A proline in a surface loop of tRNA pseudouridine synthase A from Clostridia offered its ring to a 64-residue minibinder, at a site that also included a glutamate and a nonpolar patch formed by nearby helices.

Target sequence: MRYKITVEYFGKNYSGWQTQKNGIGIQHVLESALSELLAQPVMVVGSGRTDAGVHAMGQVAHFDAQTPIPPEKIAFAANTVLPEDIKIKSCEPAPPDFHAQYGAKRKTYLYKTYVSRSASPLRDSHYAQIIPPVDIEAMRRSAKALIGKHDFIAFSASGRTVKTTVREIYRLDITENGDEIYFEIEGNGFLYNMVRIIVGTLVYVGKGKLPESITEEMLASGSRVTGGKTFPPQGLYLKDVTYQ

Starting binder: MAMTRLEVLRLMLAQYLRVRDNPKFRNFFYYIPDTGELVQIKKDSPRFPRFKARLRREIRRLER

Predicted complex (target, then binder):
């Protein structure tokens, strides 16, 4: 039987979704916990990789197993052996043709920042710091160019091979709550470091270090080097993945 | 379809042996088909060694 799980994790202590030579991935930890619970080899397939230090509110994965244990008890029992920073939020039966990666229609990322001259230790594992001043309306104006279907090569880091760099952003919302600024980005798929490069570029626009037109210029030129710095991984959350 | 009680108990015995023999596993999860309870037994608990005989006895009773 195939199962669909939703997973929450704090990525600080992991090498991302996949295990690397010098670090443990979230996928491996999930596979180990489910293999112990079900006393059988379990392979976990995620909707997509998250990089080292990136968090998730709603990563989606699937696995196959033969077990009499009801799905709701699978999540609860797996959580007793999972470390404190990785939890299965739900487990449900899925059709045999459900695929967490290839079936994904949309992904939503959330990027969390706070605006302060001094570091905030209570937030620095979950947020990125922005040194004031920052013009949020300038960031919103610059972000408009990113909506829609474009070649996003300029908003990607090297180090991964992909078939196409064309993606579609459906929504990019920039919101405030007190001294905090949130970037919510929904699209059909994202290139390596793409959300972090977008956020870094928009923040540089907001600080007056880049013109508001930089997003249009980067899309036209394909040049990464003209953009802002890639923003830190600890501000980034995979919020949810949809399949309809 | 749904597993029979005998199929569940045979699976639980197989799982017990895998947990016993795998040093990475620290817990045996025993599913009780009659009650729907899932019981977590630590491998270093004095209760763990008793489950092999318990499961074999129940399997033999159902095979009659």
């Amino acid at each position: 039987m195939r199962y669909k799980i939703t997973v929450e994790y704090f990525g600080k202590n992991y090498s991302g979704w996949q295990t690397q030579k010098n670090g443990i991935g979230i996928q491996h930890v999930l596979e180990s916990a489910l293999s112990e619970l079900l006393a059988q080899p379990v392979m976990v397939v995620g909707s997509g990789r998250t990089d080292a230090g990136v968090h998730a509110m709603g990563q989606v994965a699937h696995f196959d197993a033969q077990t009499p244990i009801p799905p709701e008890k699978i999540a609860f029992a797996a959580n007793t052996v999972l470390p404190e920073d990785i939890k299965i939020k739900s487990c449900e039966p899925a059709p045999p043709d459900f695929h967490a990666q290839y079936g994904a229609k949309r992904k939503t990322y959330l990027y969390k920042t706070y605006v302060s001259r001094s570091a905030s230790p209570l937030r620095d594992s979950h947020y990125a710091q922005i040194i004031p001043p920052v013009d949020i309306e300038a960031m919103r104006r610059s972000a408009k160019a990113l909506i829609g279907k474009h070649d996003f090569i300029a908003f990607s880091a090297s180090g991964r091979t992909v078939k196409t760099t064309v993606r579609e952003i459906y929504r990019l919302d920039i919101t405030e709550n007190g001294d905090e600024i949130y970037f919510e980005i929904e699209g059909n798929g994202f290139l390596y470091n793409m959300v972090r490069i977008i956020v870094g570029t928009l923040v540089y626009v907001g600080k007056g270090k880049l013109p508001e037109s930089i997003t249009e210029e980067m899309l036209a030129s394909g040049s990464r080097v003209t953009g802002g710095k890639t923003f830190p991984p600890q501000g980034l959350y995979l919020k949810d993945v949809t399949y309809q | 379809m749904a597993m029979t009680r005998l199929e569940v108990l045979r699976l639980m015995l197989a799982q017990y042996l895998r947990v016993r023999d795998n040093p990475k596993f620290r817990n045996f999860f025993y599913y009780i088909p009659d009650t729907g309870e899932l019981v977590q037994i630590k491998k270093d608990s004095p209760r763990f060694p008793r489950f092999k005989a318990r499961l074999r006895r129940e399997i033999r009773r159902l095979e009659r």

All structures and binding outcomes here were computed, and none was measured.

At the outset, the binder's Met3, Val8, Leu11 and Tyr31 surrounded that proline, target Pro68. Gln15 and Arg18, on the binder's first helix, met target Ala39. Binder residues 25 to 27 engaged target Glu36, while binder Phe29 covered the nonpolar patch.

Judged against the starting binder, Q15M conferred improved predicted binding. The glutamine had rested on target Ala39; methionine reached target Leu38 as well, and binder Phe25 gained contact with Ala39. A flexible, nonpolar side chain probably suited these aliphatic neighbours better than an amide. This variant became the working design.

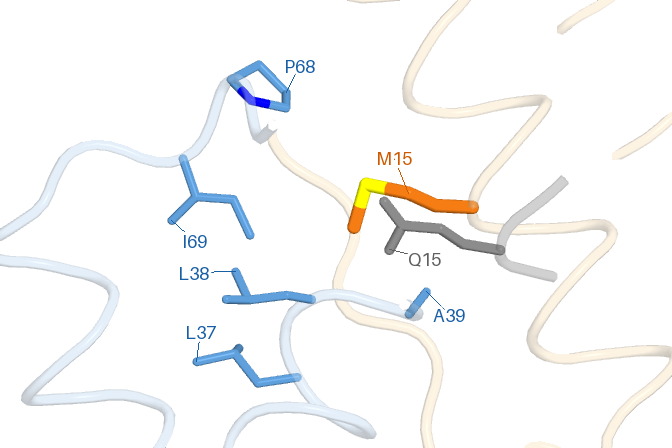
Q15M, with the old side chain gray, the new one orange, and target residues including Leu38, Ala39 and Pro68 blue. These views use one predicted model apiece and draw its polar contacts as dashes; some don't hold up in repeat predictions, and the text doesn't count them.

The predicted binding verdict on F25Y was steady. In this binder loop, tyrosine lay against target Ser35, Glu36 and Ala39 just as phenylalanine had, and its hydroxyl apparently added nothing. Phe25 stayed.

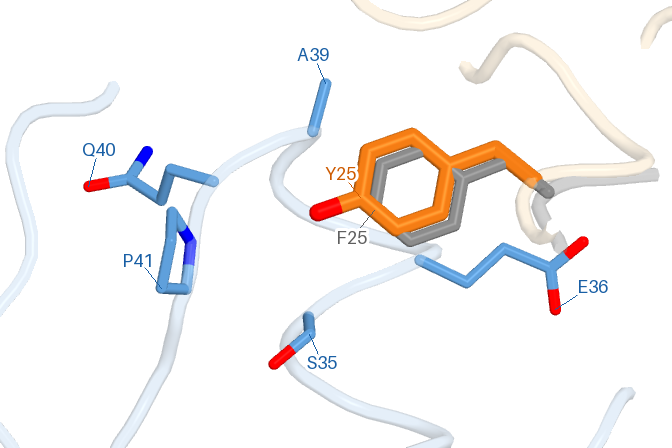
F25Y beside target Ser35, Glu36 and Ala39.

In our computational screen, F25R was predicted to weaken binding. Arginine only grazed the three target residues that the ring had covered, along with target Gln40 and Pro41. Binder Met15 picked up target Pro68, but that seemingly could not offset the looser loop contact. The mutation was dropped.

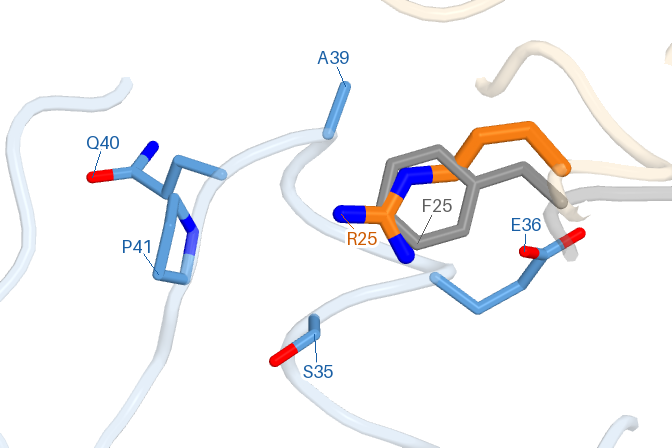
F25R with target Ser35, Glu36, Ala39, Gln40 and Pro41.

After R18L, the binder was expected to bind far more loosely. Leucine still touched target Ala39 but could not donate arginine's hydrogen bond to its backbone, and binder Phe25 lost Ala39 too. Together these losses plausibly loosened this edge of the interface, and Arg18 was retained.

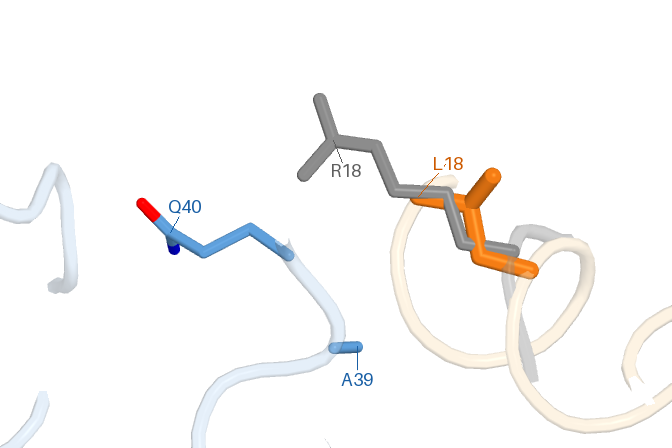
R18L near target Ala39 and Gln40.

Against the target, the F25I+N27H+Y31Q form was predicted to perform far worse than the working design. The original residues had supplied the loop's aromatic contact, hydrogen bonds to target Glu36, and a ring against target Pro68 and Pro70. The variant could not be placed reliably, so its contacts were unknown and no single mutation could be blamed. All three were discarded.

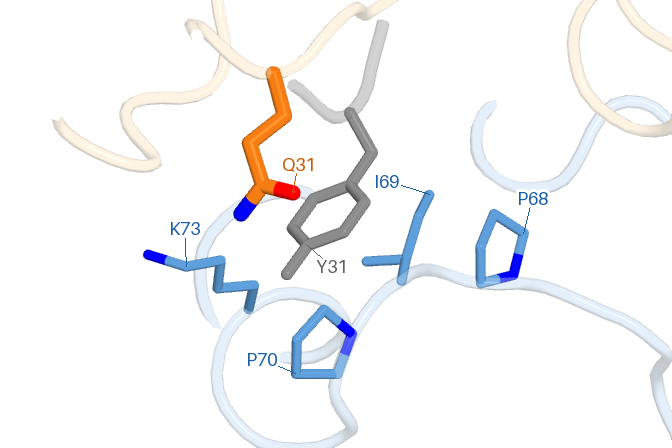
Y31Q, with the variant laid onto the earlier design's pose, beside target Pro68, Ile69, Pro70 and Lys73.

Compared with the working design, L11Q conferred improved binding in the prediction. Glutamine sat against target Pro68 from the first helix, as leucine had, while binder Met15 gained that proline and binder Tyr31 lost it. This exchange did not clearly explain the benefit. L11Q joined Q15M in the working design.

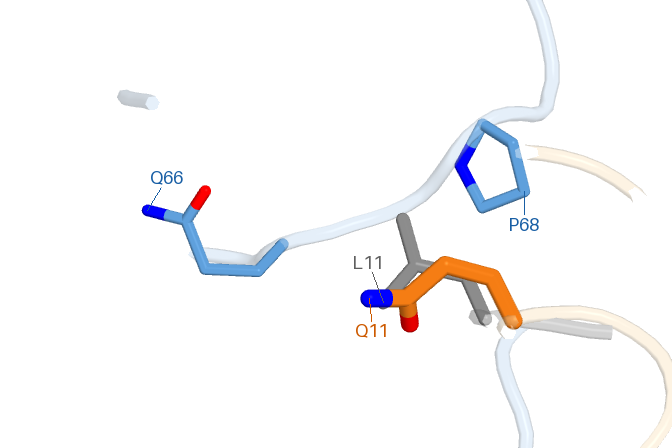
L11Q next to target Gln66 and Pro68.

For L17E+N27I+I32N, the computed verdict was improved binding. On the binder's first strand, Ile27 gave up asparagine's side-chain hydrogen bond to target Glu36 but preserved the backbone one. Positions 17 and 32 had no consistent target contact before or after. Isoleucine's preference for strands may have helped, as might the two new polar residues, but their effects were not separated. All three were carried forward.

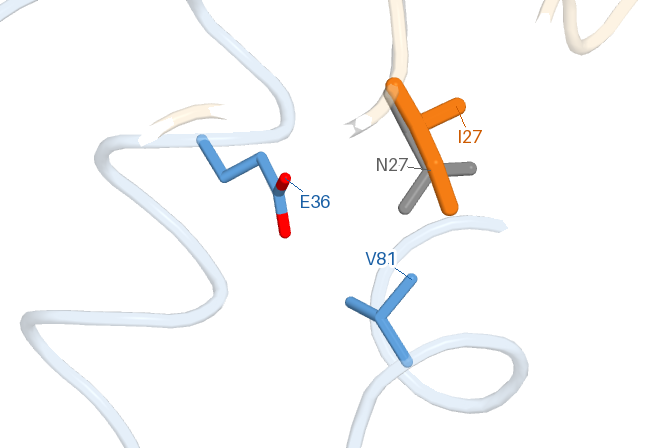
N27I with target Glu36 and Val81.

Our screen predicted that Q11F would leave binding unchanged. The ring extended from target Pro68 onto Gln66 and Thr67, and binder Tyr31 regained Pro68 as binder Met15 lost it. Covering more of this target loop brought no evident advantage, so Gln11 remained.

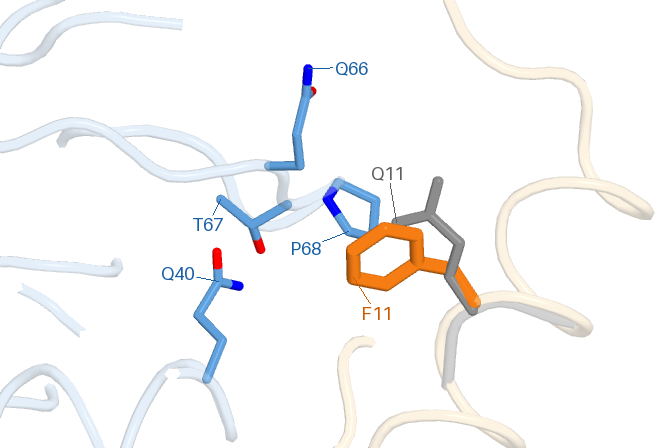
Q11F alongside target Gln66, Thr67 and Pro68.

With F29Q, the binder was predicted to bind much more loosely. Phenylalanine had projected from the first strand onto target Leu37, Ala77 and Val81, whereas the glutamine variant had no dependable bound arrangement. A polar amide was presumably a poor substitute on such a hydrophobic surface. Phe29 was kept.

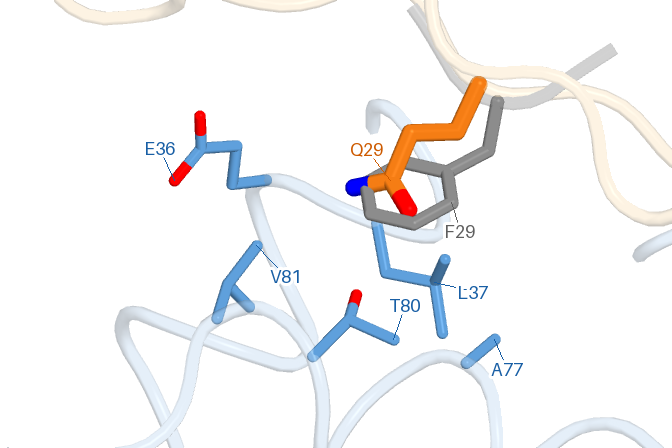
F29Q with target Leu37, Ala77 and Val81.

Tried again on the updated background, the F25R form performed on a par with the working design in the prediction. This time the binder shifted, and arginine lay against target Glu36 and Val81, forming a salt bridge with the glutamate. Binder Met3 reached target Gln66 and Thr67, and binder Gln11 hydrogen-bonded to the Gln66 backbone. In exchange, binder Gln11 and Met15 left target Pro68, and binder Arg18 lost its hydrogen bond to target Ala39. Gains and losses appeared to cancel, suggesting that arginine's value here depended on the surrounding sequence. It was not adopted.

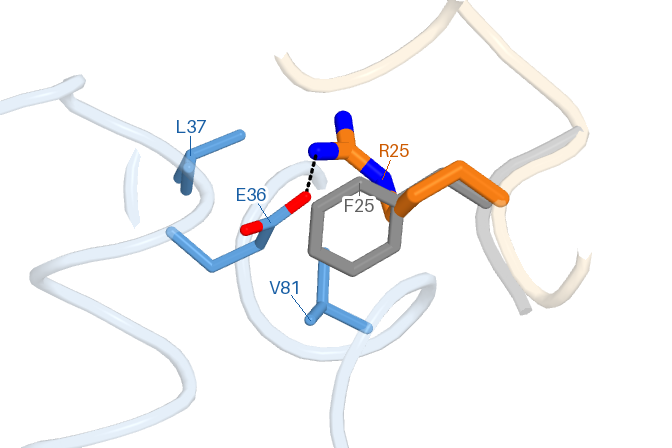
F25R, with the old binder laid onto the new pose, near target Glu36, Leu37 and Val81.

Judged against the working design, F29Y conferred diminished predicted binding. Tyrosine held on to target Leu37 and Ala77 but traded Val81 for Glu36. As with glutamine, added polarity seemed ill suited to this patch, perhaps because a hydroxyl is costly to strip of water. The variant was set aside.

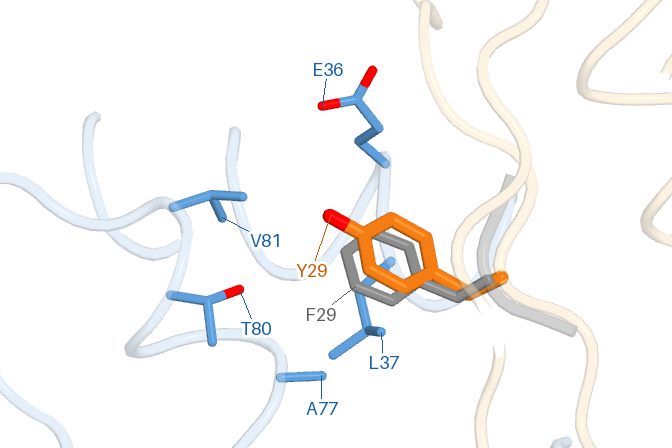
F29Y among target Glu36, Leu37, Ala77 and Val81.

The modelled verdict on K24D was steady binding. Both lysine and aspartate merely brushed target Glu36 from the binder's loop, probably too lightly for the charge reversal to matter. Lys24 stayed.

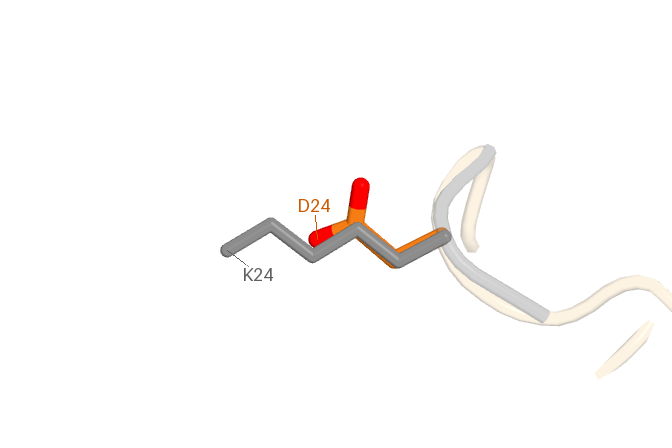
K24D, with no target residue close enough to be drawn.

In the screen, F25S+R26K+Y31W was predicted to weaken binding greatly. Serine scarcely reached target Glu36 and no longer met Ser35 or Ala39. Binder Lys26 preserved the backbone hydrogen bond to Glu36, and Trp31 matched tyrosine's contacts with target Ile69, Pro70 and Lys73, although binder Leu38 lost Lys73. Removal of the ring at position 25 was a plausible cause, but F25S was never tested alone. None of these mutations was kept.

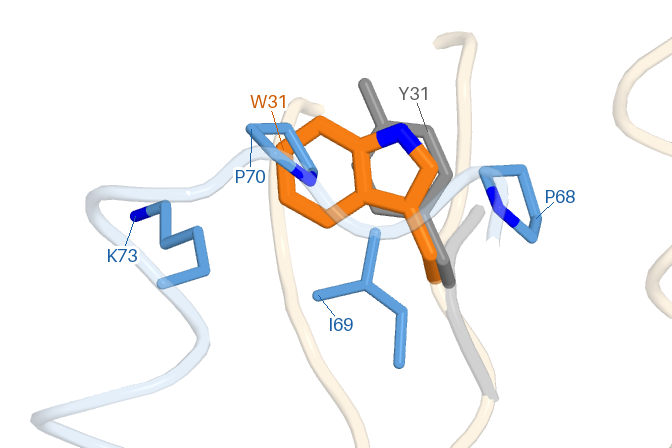
Y31W beside target Ile69, Pro70 and Lys73.

After R18W, the binder was expected to bind more loosely. Tryptophan spread over target Ser35, Ala39, Gln40 and Pro41, yet, as with leucine, both the hydrogen bond to Ala39 and binder Phe25's contact with it disappeared. Elsewhere, binder Gln11 bonded to the backbone of target Gln66, and binder Tyr31 replaced Met15 on target Pro68. The broader coverage apparently fell short of compensating, and Arg18 remained.

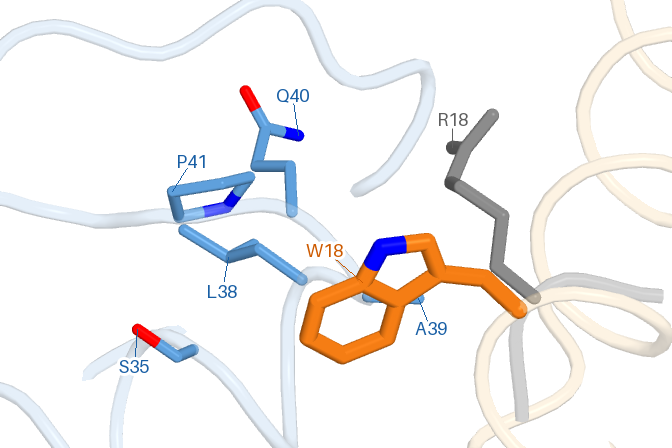
R18W with target Ser35, Ala39, Gln40 and Pro41.

Against the target, the V19A form was computed to perform on a par with the working design. Either side chain on the first helix only skimmed target Ala39, so there was presumably little to lose. Val19 was left in place.

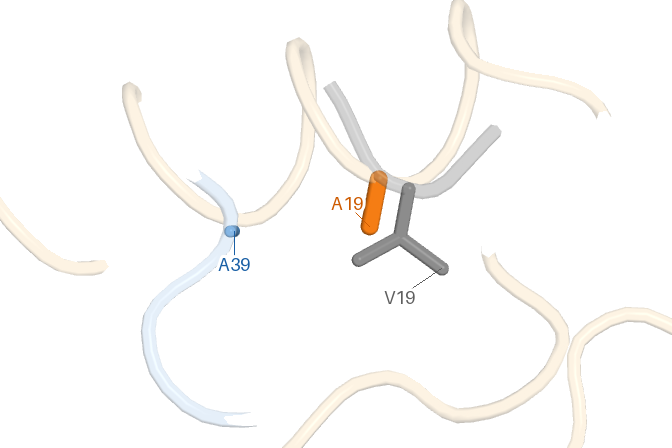
V19A near target Ala39.

The best design overall carried L11Q+Q15M+L17E+N27I+I32N. It was predicted to bind far better than the starting binder, with a confidently modelled interface.

Final binder: MAMTRLEVLRQMLAMYERVRDNPKFRIFFYYNPDTGELVQIKKDSPRFPRFKARLRREIRRLER

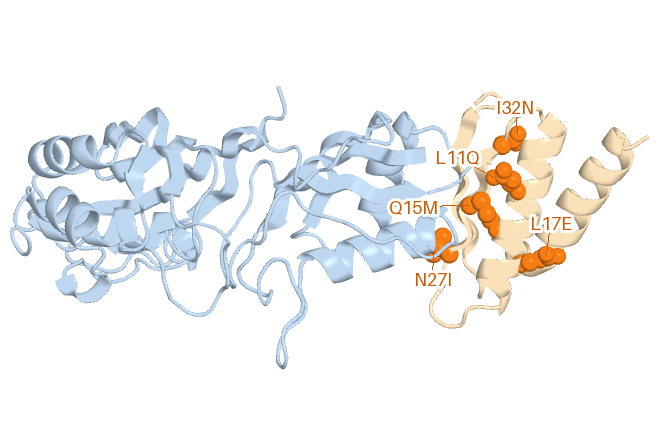
The whole final complex, with the target pale blue, the binder pale orange, and side chains that differ from the start as orange spheres.

Taken together, the predictions favored phenylalanine at binder position 29, over target Leu37, Ala77 and Val81, and phenylalanine or tyrosine at 25, across target Ser35, Glu36 and Ala39. On the first helix, they preferred methionine at 15, arginine at 18 to hydrogen-bond with the backbone of target Ala39, and glutamine or phenylalanine at 11 beside target Pro68. Target Glu36 was held by the backbone of binder residues 26 and 27, with no need for a polar side chain at 27, while binder Tyr31 covered target Ile69, Pro70 and Lys73. The predictions disfavored polar groups at 29, leucine or tryptophan at 18, and the combinations that replaced Phe25 and Tyr31 together. Arginine at 25 broke even only in a shifted pose with a salt bridge, and touching more of the target was not by itself enough to improve predicted binding.